Designing a nanobody against the C-terminal domain of CapF

Target, a CapF C-terminal domain-containing protein involved in capsular polysaccharide assembly: MIKLIDRYFIHRDERGLLEGLINFGEWKEFNMITSFSGAIRGNHYHKDTEEIFIILDGEIKVITQRIENDKRVGEPNEKVVKSGDVFTIKPLINHTFYILQDSRWINCLSKKIIANNPDIHRVE

Starting nanobody: QVQLQESGGGLVQAGGSLRLSCAASGSISKSDIITWYRQAPGKQREWVATMVSERLLLYASSVEGRFTLSRDNAKNTVYLQMNSLKPEDTAVYYCNLKRGDDSYWGQGTQVTVSS

Co-folded model of the target and the binder:
């Protein structure tokens, strides 16, 4: 299940708009991802790493499902996210992004993904 | 409004196979999510399998490797192929179609697996 995050701060004046997206947590790795319509990304979970996602452009169907003892537990949850949405995914939540329209987003990870021992797991 | 009709249930011996059908009254969209649930007497409804799309099929651990989802778009039908059936699979099986915020249910079809 994703948790949508509201802006913690919005200020508009004659110069434009300032929106506060994230003012909490500790984040070690940021990536920019571009994906074309019809692509499927993820279908994995993390055991220790929390993620924030910032959707810059597009539209994505996010499928989440709880993991217990390396197995799927209960029905999957579905949520469509769009440009401007910010949300978190906690450890032990399997997540899959089904790209509905060409999309671009940033993910922010609470821990670095280490190449020889990545915190990236798939249900077998 | 979509109407769903399950069929294909029946009595089968353990180790046998059945194919359930979920026929929709109209076209099934690529964005529709189809889920099979089951409910045994005296138990809560249990998630069995979900077709998020033809490329993303999800199964409960109790049925993984034995049950398979498929669809026939020309017939507006989703199938649940159930192999290696066990007495524990005995239940009424329900098909659900979720389209955006709307949710549609069939009446269910009985599956009984004897030892």
């Amino acid at each position: 299940m994703i948790k949508l995050i509201d802006r913690y701060f919005i200020h508009r004046d004659e110069r434009g708009l300032l929106e506060g997206l994230i003012n909490f947590g500790e984040w070690k790795e940021f990536n920019m991802i571009t994906s074309f319509s019809g692509a499927i990304r993820g279908n994995h979970y993390h055991k220790d790493t929390e993620e924030i996602f910032i959707i810059l452009d597009g539209e994505i169907k996010v499928i989440t499902q709880r993991i217990e003892n390396d197995k799927r537990v209960g029905e999957p949850n579905e949520k469509v996210v769009k440009s401007g949405d910010v949300f978190t995914i906690k450890p032990l939540i399997n997540h899959t992004f089904y790209i509905l329209q060409d999309s671009r987003w940033i993910n922010c990870l609470s821990k670095k993904i280490i190449a020889n021992n990545p915190d990236i797991h798939r249900v077998e | 409004q979509v109407q769903l009709q399950e069929s294909g249930g029946g009595l089968v011996q353990a180790g046998g196979s059945l194919r359930l059908s979920c026929a929709a009254s109209g076209s099934i969209s690529k964005s529709d999510i189809i889920t099979w649930y089951r409910q045994a007497p005296g138990k809560q409804r249990e998630w069995v399998a979900t077709m998020v799309s033809e490329r993303l099929l999800l199964y409960a651990s109790s049925v993984e490797g034995r049950f398979t989802l498929s669809r026939d778009n020309a017939k507006n039908t989703v199938y649940l192929q159930m192999n290696s059936l066990k007495p524990e699979d005995t239940a009424v099986y329900y098909c659900n179609l979720k389209r955006g915020d709307d949710s549609y249910w069939g009446q269910g079809t009985q599956v009984t697996v004897s030892s």

Residues are numbered sequentially along each chain, with no antibody numbering scheme. All structures and outcomes here come from computer prediction, and none is a laboratory measurement.

The site is a face of strands and adjoining loops. The target offers nonpolar surface at I40, I63, P76, Y98 and L100, among charged residues that include E59, K61, R72, E75, E78 and K79.

In the starting binder's CDR1, S31 makes a backbone hydrogen bond to target K61 and I33 rests against target E78. In CDR2, T50 and L58 touch target P76, while V52, S53, R55 and L56 meet target I63, Y98, I40 and T96, respectively. Binder K98 in CDR3 forms a salt bridge with target E78, and framework residues Y37 and W47 lie against the target loop around E75. Each round edits the parent, meaning the best design so far, and is compared with it.

Round 1. I34M/L56K is predicted to destabilize the complex severely, so the starting design remains the parent. Binder I34 in CDR1 has no steady target contact, whereas L56 lies on target T96. The variant yields no reliable pose. A charge may be unwelcome at position 56, but I34M could also disturb the nanobody's own packing.

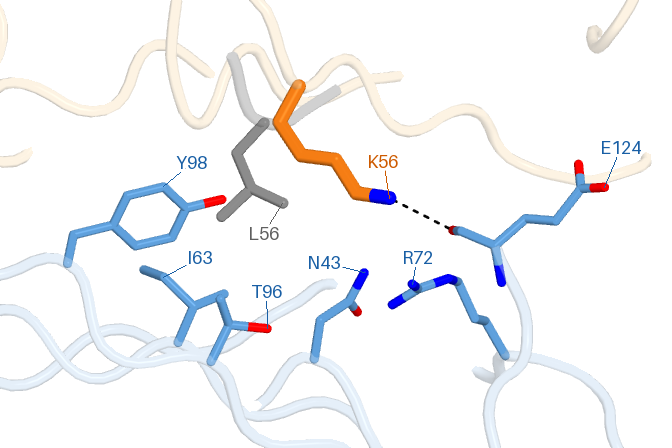
L56K among target I63, R72, T96 and Y98, with the old side chain in gray, the new one in orange and target residues in blue. The close-ups each come from a single predicted structure, whose polar contacts are dashed; the description keeps to bonds found in a majority of the models.

Round 2. I33T is predicted to boost binding greatly and becomes the parent. Isoleucine only presses against target E78. Threonine keeps that contact and adds hydrogen bonds to target K61 and E78, so its hydroxyl probably suits these charged neighbors better than hydrocarbon does. The gain comes even though binder K98 loses its salt bridge and T50 largely leaves target P76.

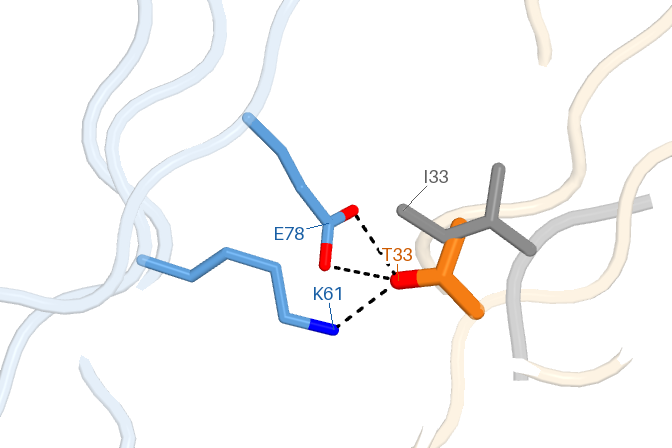
I33T beside target K61 and E78.

Round 3. With S53D/L56K, predicted binding is weaker, and the pair is dropped. Binder D53 lies against target Y98 as serine does. K56, however, gives up leucine's contact with target T96 and sits near target R72. Repulsion between these positive charges is a plausible cause, though the aspartate may contribute.

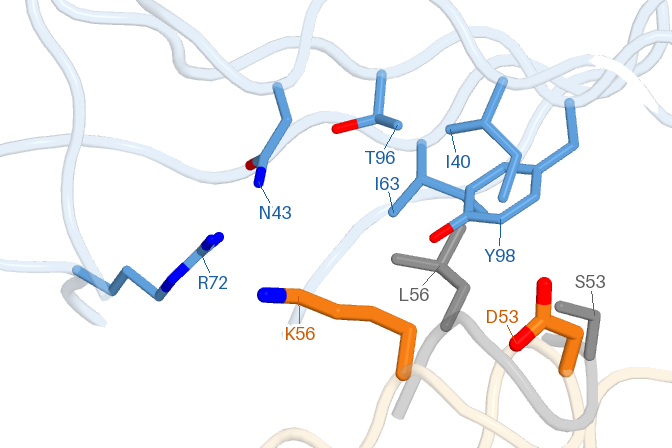
S53D/L56K with target I40, R72, T96 and Y98.

Round 4. L56H/L58S is predicted to diminish binding, leaving the parent in place. Binder H56 leans on target R72 instead of T96, and S58 stays on target P76 while adding a hydrogen bond to target Q65. Elsewhere, binder S53 comes off target Y98 and R55 off target I40. The new bond apparently cannot pay for replacing two leucines with polar residues.

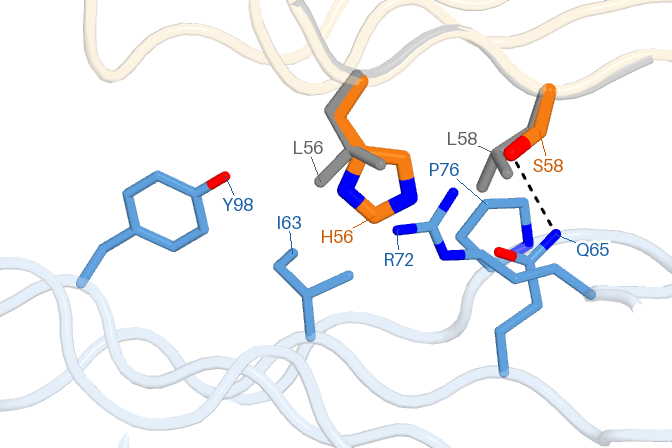
L56H/L58S near target Q65, R72 and P76, with the old binder laid onto the new pose.

Round 5. L56D is predicted to be damaging and is not kept. The aspartate trades contact with target T96 for packing and a hydrogen bond on target Y98, and binder R55 again leaves target I40. Because this edit stands alone, it is better evidence that position 56 prefers a nonpolar side chain, even when a polar one finds a partner.

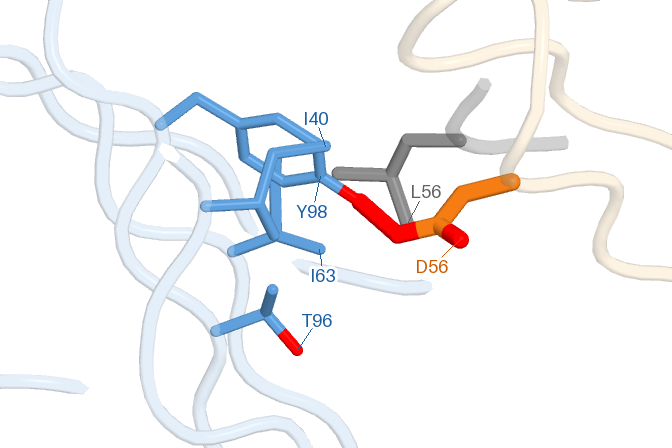
L56D with target I40, I63, T96 and Y98.

Round 6. S31D/K98W is predicted to destabilize the complex greatly and is discarded. In the parent, binder S31 bonds through its backbone to target K61 and touches target L100, while binder K98 lies along target E78. The variant docks differently, with D31 near the like-charged target E124 and W98 just grazing target I40. Either edit could be what dislodges it.

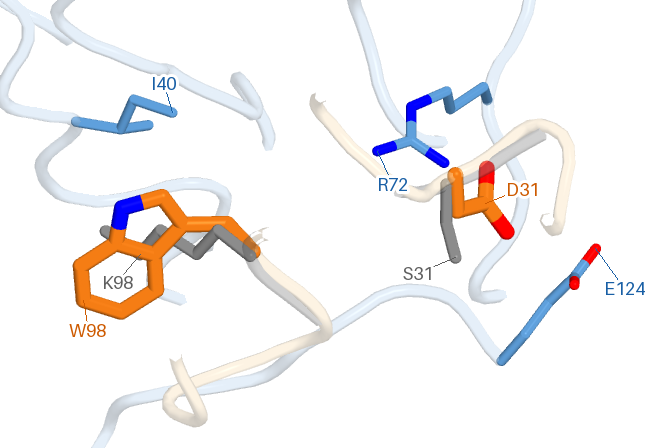
S31D/K98W with target I40, R72 and E124, the old binder overlaid on the new pose.

Round 7. For S31F/S53D, predicted binding is far weaker, and the parent stands. No dependable pose emerges to show what replaces the two serines' contacts with target K61, L100 and Y98. Since D53 still docks in round 3, suspicion falls on the bulky phenylalanine, although it is not tested alone.

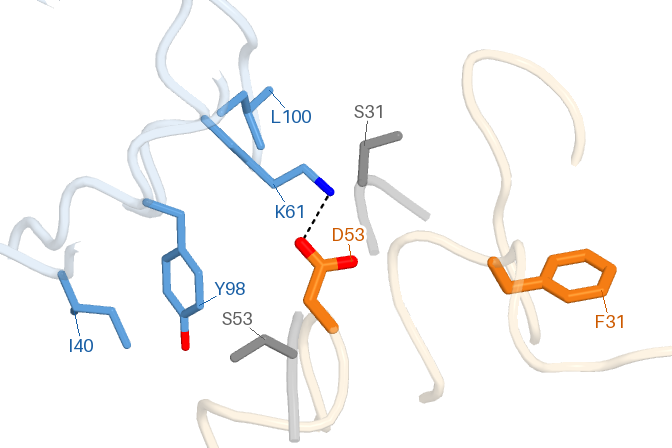
S31F/S53D with target K61, Y98 and L100.

Round 8. T33R/S53L is predicted to be highly damaging and is set aside. The edits remove the hydroxyl that links target K61 and E78 and enlarge the residue on target Y98. The binder's placement becomes uncertain. Arginine might pair with E78, but it is plausibly too long here and would bring positive charge close to K61.

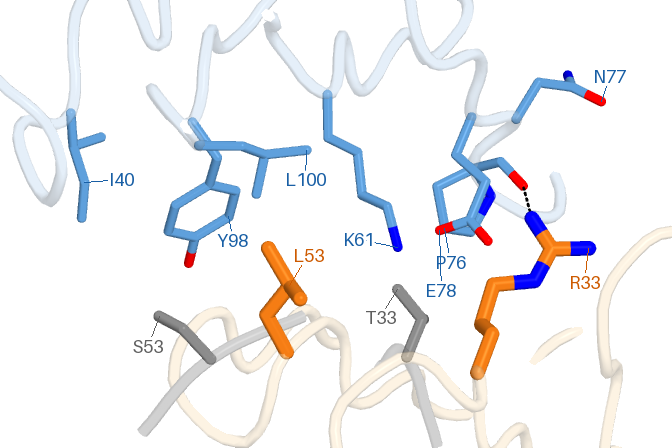
T33R/S53L with target K61, E78 and Y98.

Round 9. K98H is predicted to diminish binding sharply, so lysine stays. Binder K98 rests along target E78, which the shorter, mostly neutral histidine scarcely reaches, and binder R55 loses contact with target I40. Reach and positive charge both seem useful here, even though the parent shows no salt bridge at this position.

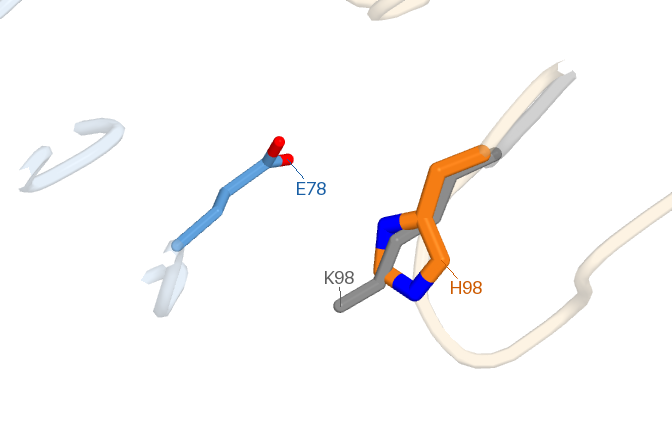
K98H beside target E78.

Round 10. V52R/R55P is predicted to destabilize the complex badly and is not carried forward. In the parent, binder V52 sits on target I63 and Y98, and R55 on target I40. The variant has no trustworthy pose. Arginine would put a charge on a nonpolar patch and proline could distort CDR2, but their effects cannot be separated.

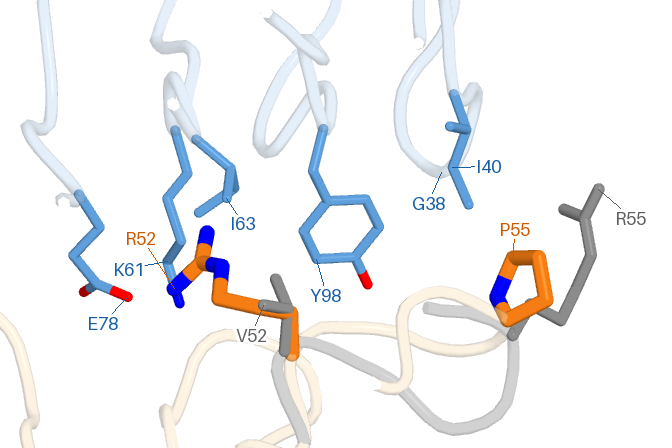
V52R/R55P near target I40, K61, I63 and Y98, with the variant laid onto the earlier design's pose.

Round 11. T33N/T50H makes predicted binding much weaker, and the parent is retained. Binder N33 preserves the hydrogen bonds to target K61 and E78. H50 bonds to E78 as well, where T50 only brushes target P76. The backbone bond to K61 passes from binder S31 to K30, D32 and V52. These contacts look favorable and do not explain the loss.

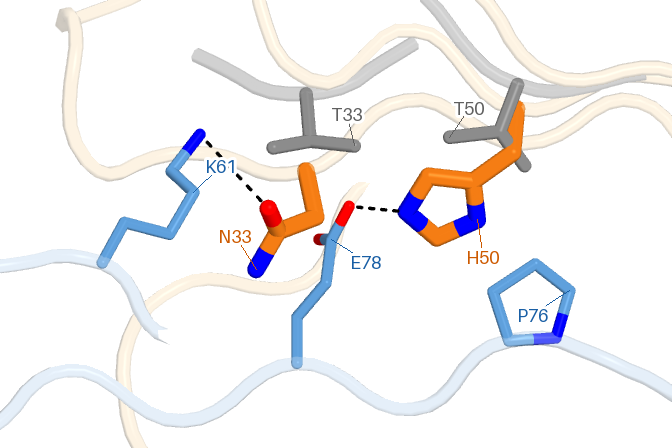
T33N/T50H with target K61, P76 and E78.

Round 12. V52Y/L56I is predicted to stabilize the complex and becomes the parent. Valine touches target I63 and Y98, whereas tyrosine spreads over target K61, I63, P76 and E78 and makes a backbone hydrogen bond to K61. Binder position 56 shifts from target T96 onto I40, I63 and Y98. Fuller coverage of this surface probably explains the gain, though this round cannot apportion it.

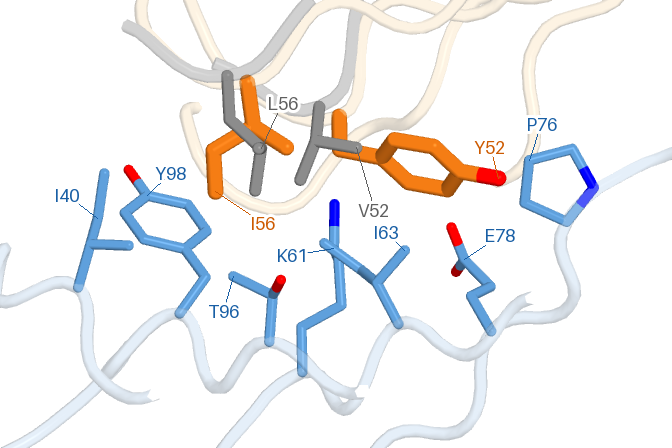
V52Y/L56I with target I40, K61, I63, P76, E78 and Y98.

Round 13. T33I is predicted to be very damaging, so threonine stays. Isoleucine still touches target E78 but cannot make the hydrogen bonds to it and K61, and binder S31 loses contact with target L100. The salt bridge from binder K98 to E78 returns without rescuing the design. This mirrors round 2 and supports the hydroxyl's value in a second background.

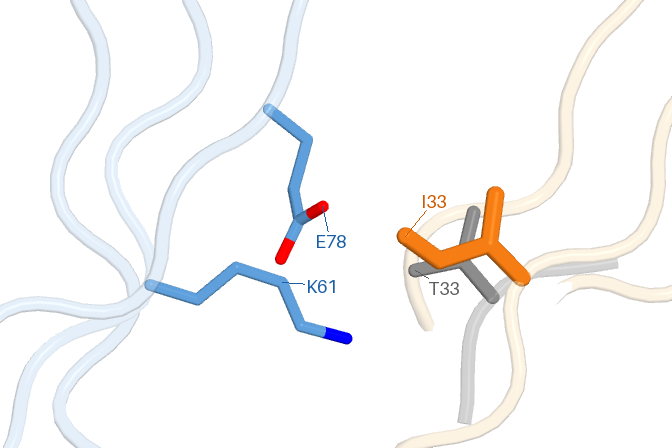
T33I beside target K61 and E78.

Round 14. Y52F/L58G is predicted to diminish binding greatly and is rejected. The pose shifts, and binder F52 touches only target I63 and Y98, without the backbone bond to K61. G58 loses leucine's hold on target P76, while binder R55 moves from target I40 toward the like-charged R72. Removing the leucine may matter as much as removing the tyrosine hydroxyl, or more.

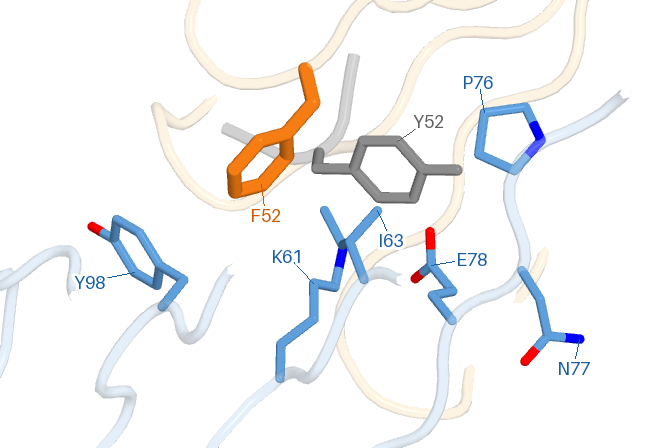
Y52F with target K61, I63, P76, E78 and Y98.

Round 15. With Y52L/S53R, predicted binding is far weaker, and the parent is unchanged. The edits shrink the broad contact at binder position 52 and put a long cation where serine meets target Y98. No convincing pose is found, so blame stays open, but every pair that changes S53 has fared poorly.

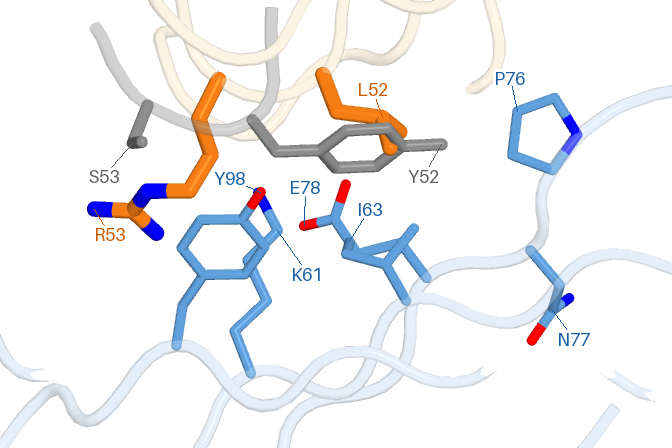
Y52L/S53R with target K61, I63, P76, E78 and Y98.

Round 16. I56L is predicted to be tolerated, with essentially no change, and the parent keeps isoleucine. Leucine covers the same target I40, I63 and Y98 and adds T96, while binder Y52 loses its backbone bond to target K61 and its contact with P76. The two aliphatic residues appear interchangeable, which points to V52Y as the main source of the gain in round 12.

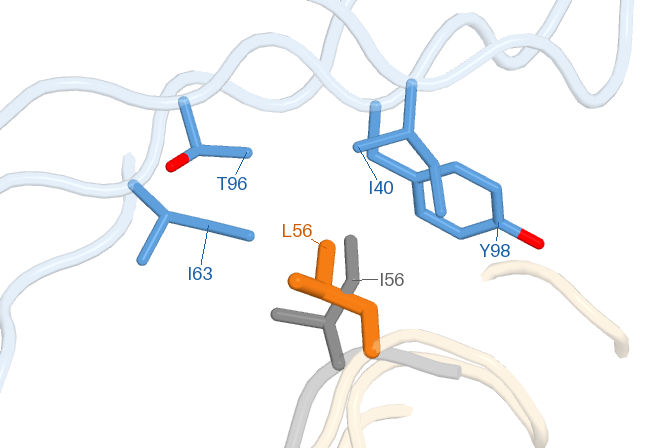
I56L with target I40, I63, T96 and Y98.

Round 17. Y52M/G100R is predicted to be advantageous and becomes the parent. Methionine no longer packs against target K61 but keeps the backbone bond to it and the contacts with target I63, P76 and E78, so a ring seems unnecessary. In CDR3, where glycine makes no steady contact, binder R100 forms a salt bridge with target E59. Binder D32 gains a backbone bond to K61, and binder K98 regains its salt bridge to E78 and bonds to that residue's backbone. The added charge pairs are a plausible cause, but neither edit is isolated.

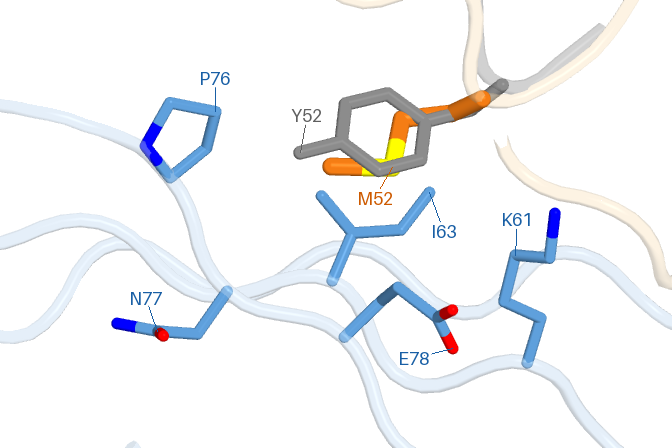
Y52M with target K61, I63, P76 and E78.

The round 17 design is the best overall. It carries I33T/V52M/L56I/G100R relative to the start, its modelled interface is confident, and its predicted binding is far stronger.

Final nanobody: QVQLQESGGGLVQAGGSLRLSCAASGSISKSDTITWYRQAPGKQREWVATMMSERILLYASSVEGRFTLSRDNAKNTVYLQMNSLKPEDTAVYYCNLKRRDDSYWGQGTQVTVSS

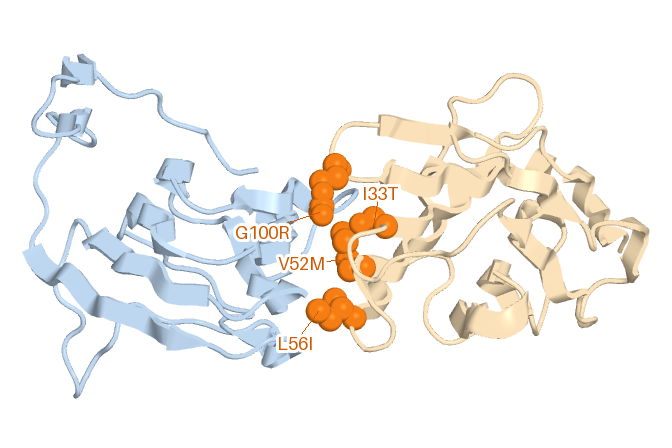
The whole final complex, with the target in pale blue, the binder in pale orange and the side chains that differ from the start as orange spheres.

On this target, the predictions favor a binder that engages target K61 and E78 with polar groups and covers the nonpolar surface beside them. The clearest preference is threonine at binder position 33, hydrogen bonding to both. Lysine at binder position 98 supports E78, and arginine at 100 can reach target E59. Binder position 52 does well with tyrosine or methionine spanning target I63, P76 and E78, and position 56 with isoleucine or leucine over target I40, I63 and Y98.

Binder S31, S53, R55 and L58 are best retained, although they are changed only in paired edits. Framework Y37 and W47 contact the target's E75 loop in both the starting and final designs but are untested. The predictions disfavor polar or charged residues at binder position 56, isoleucine at 33, histidine at 98, and probably bulk at 31 or 53 and positive charge near target R72. Extra hydrogen bonds alone are a poor guide, since several variants gain them and still lose predicted binding.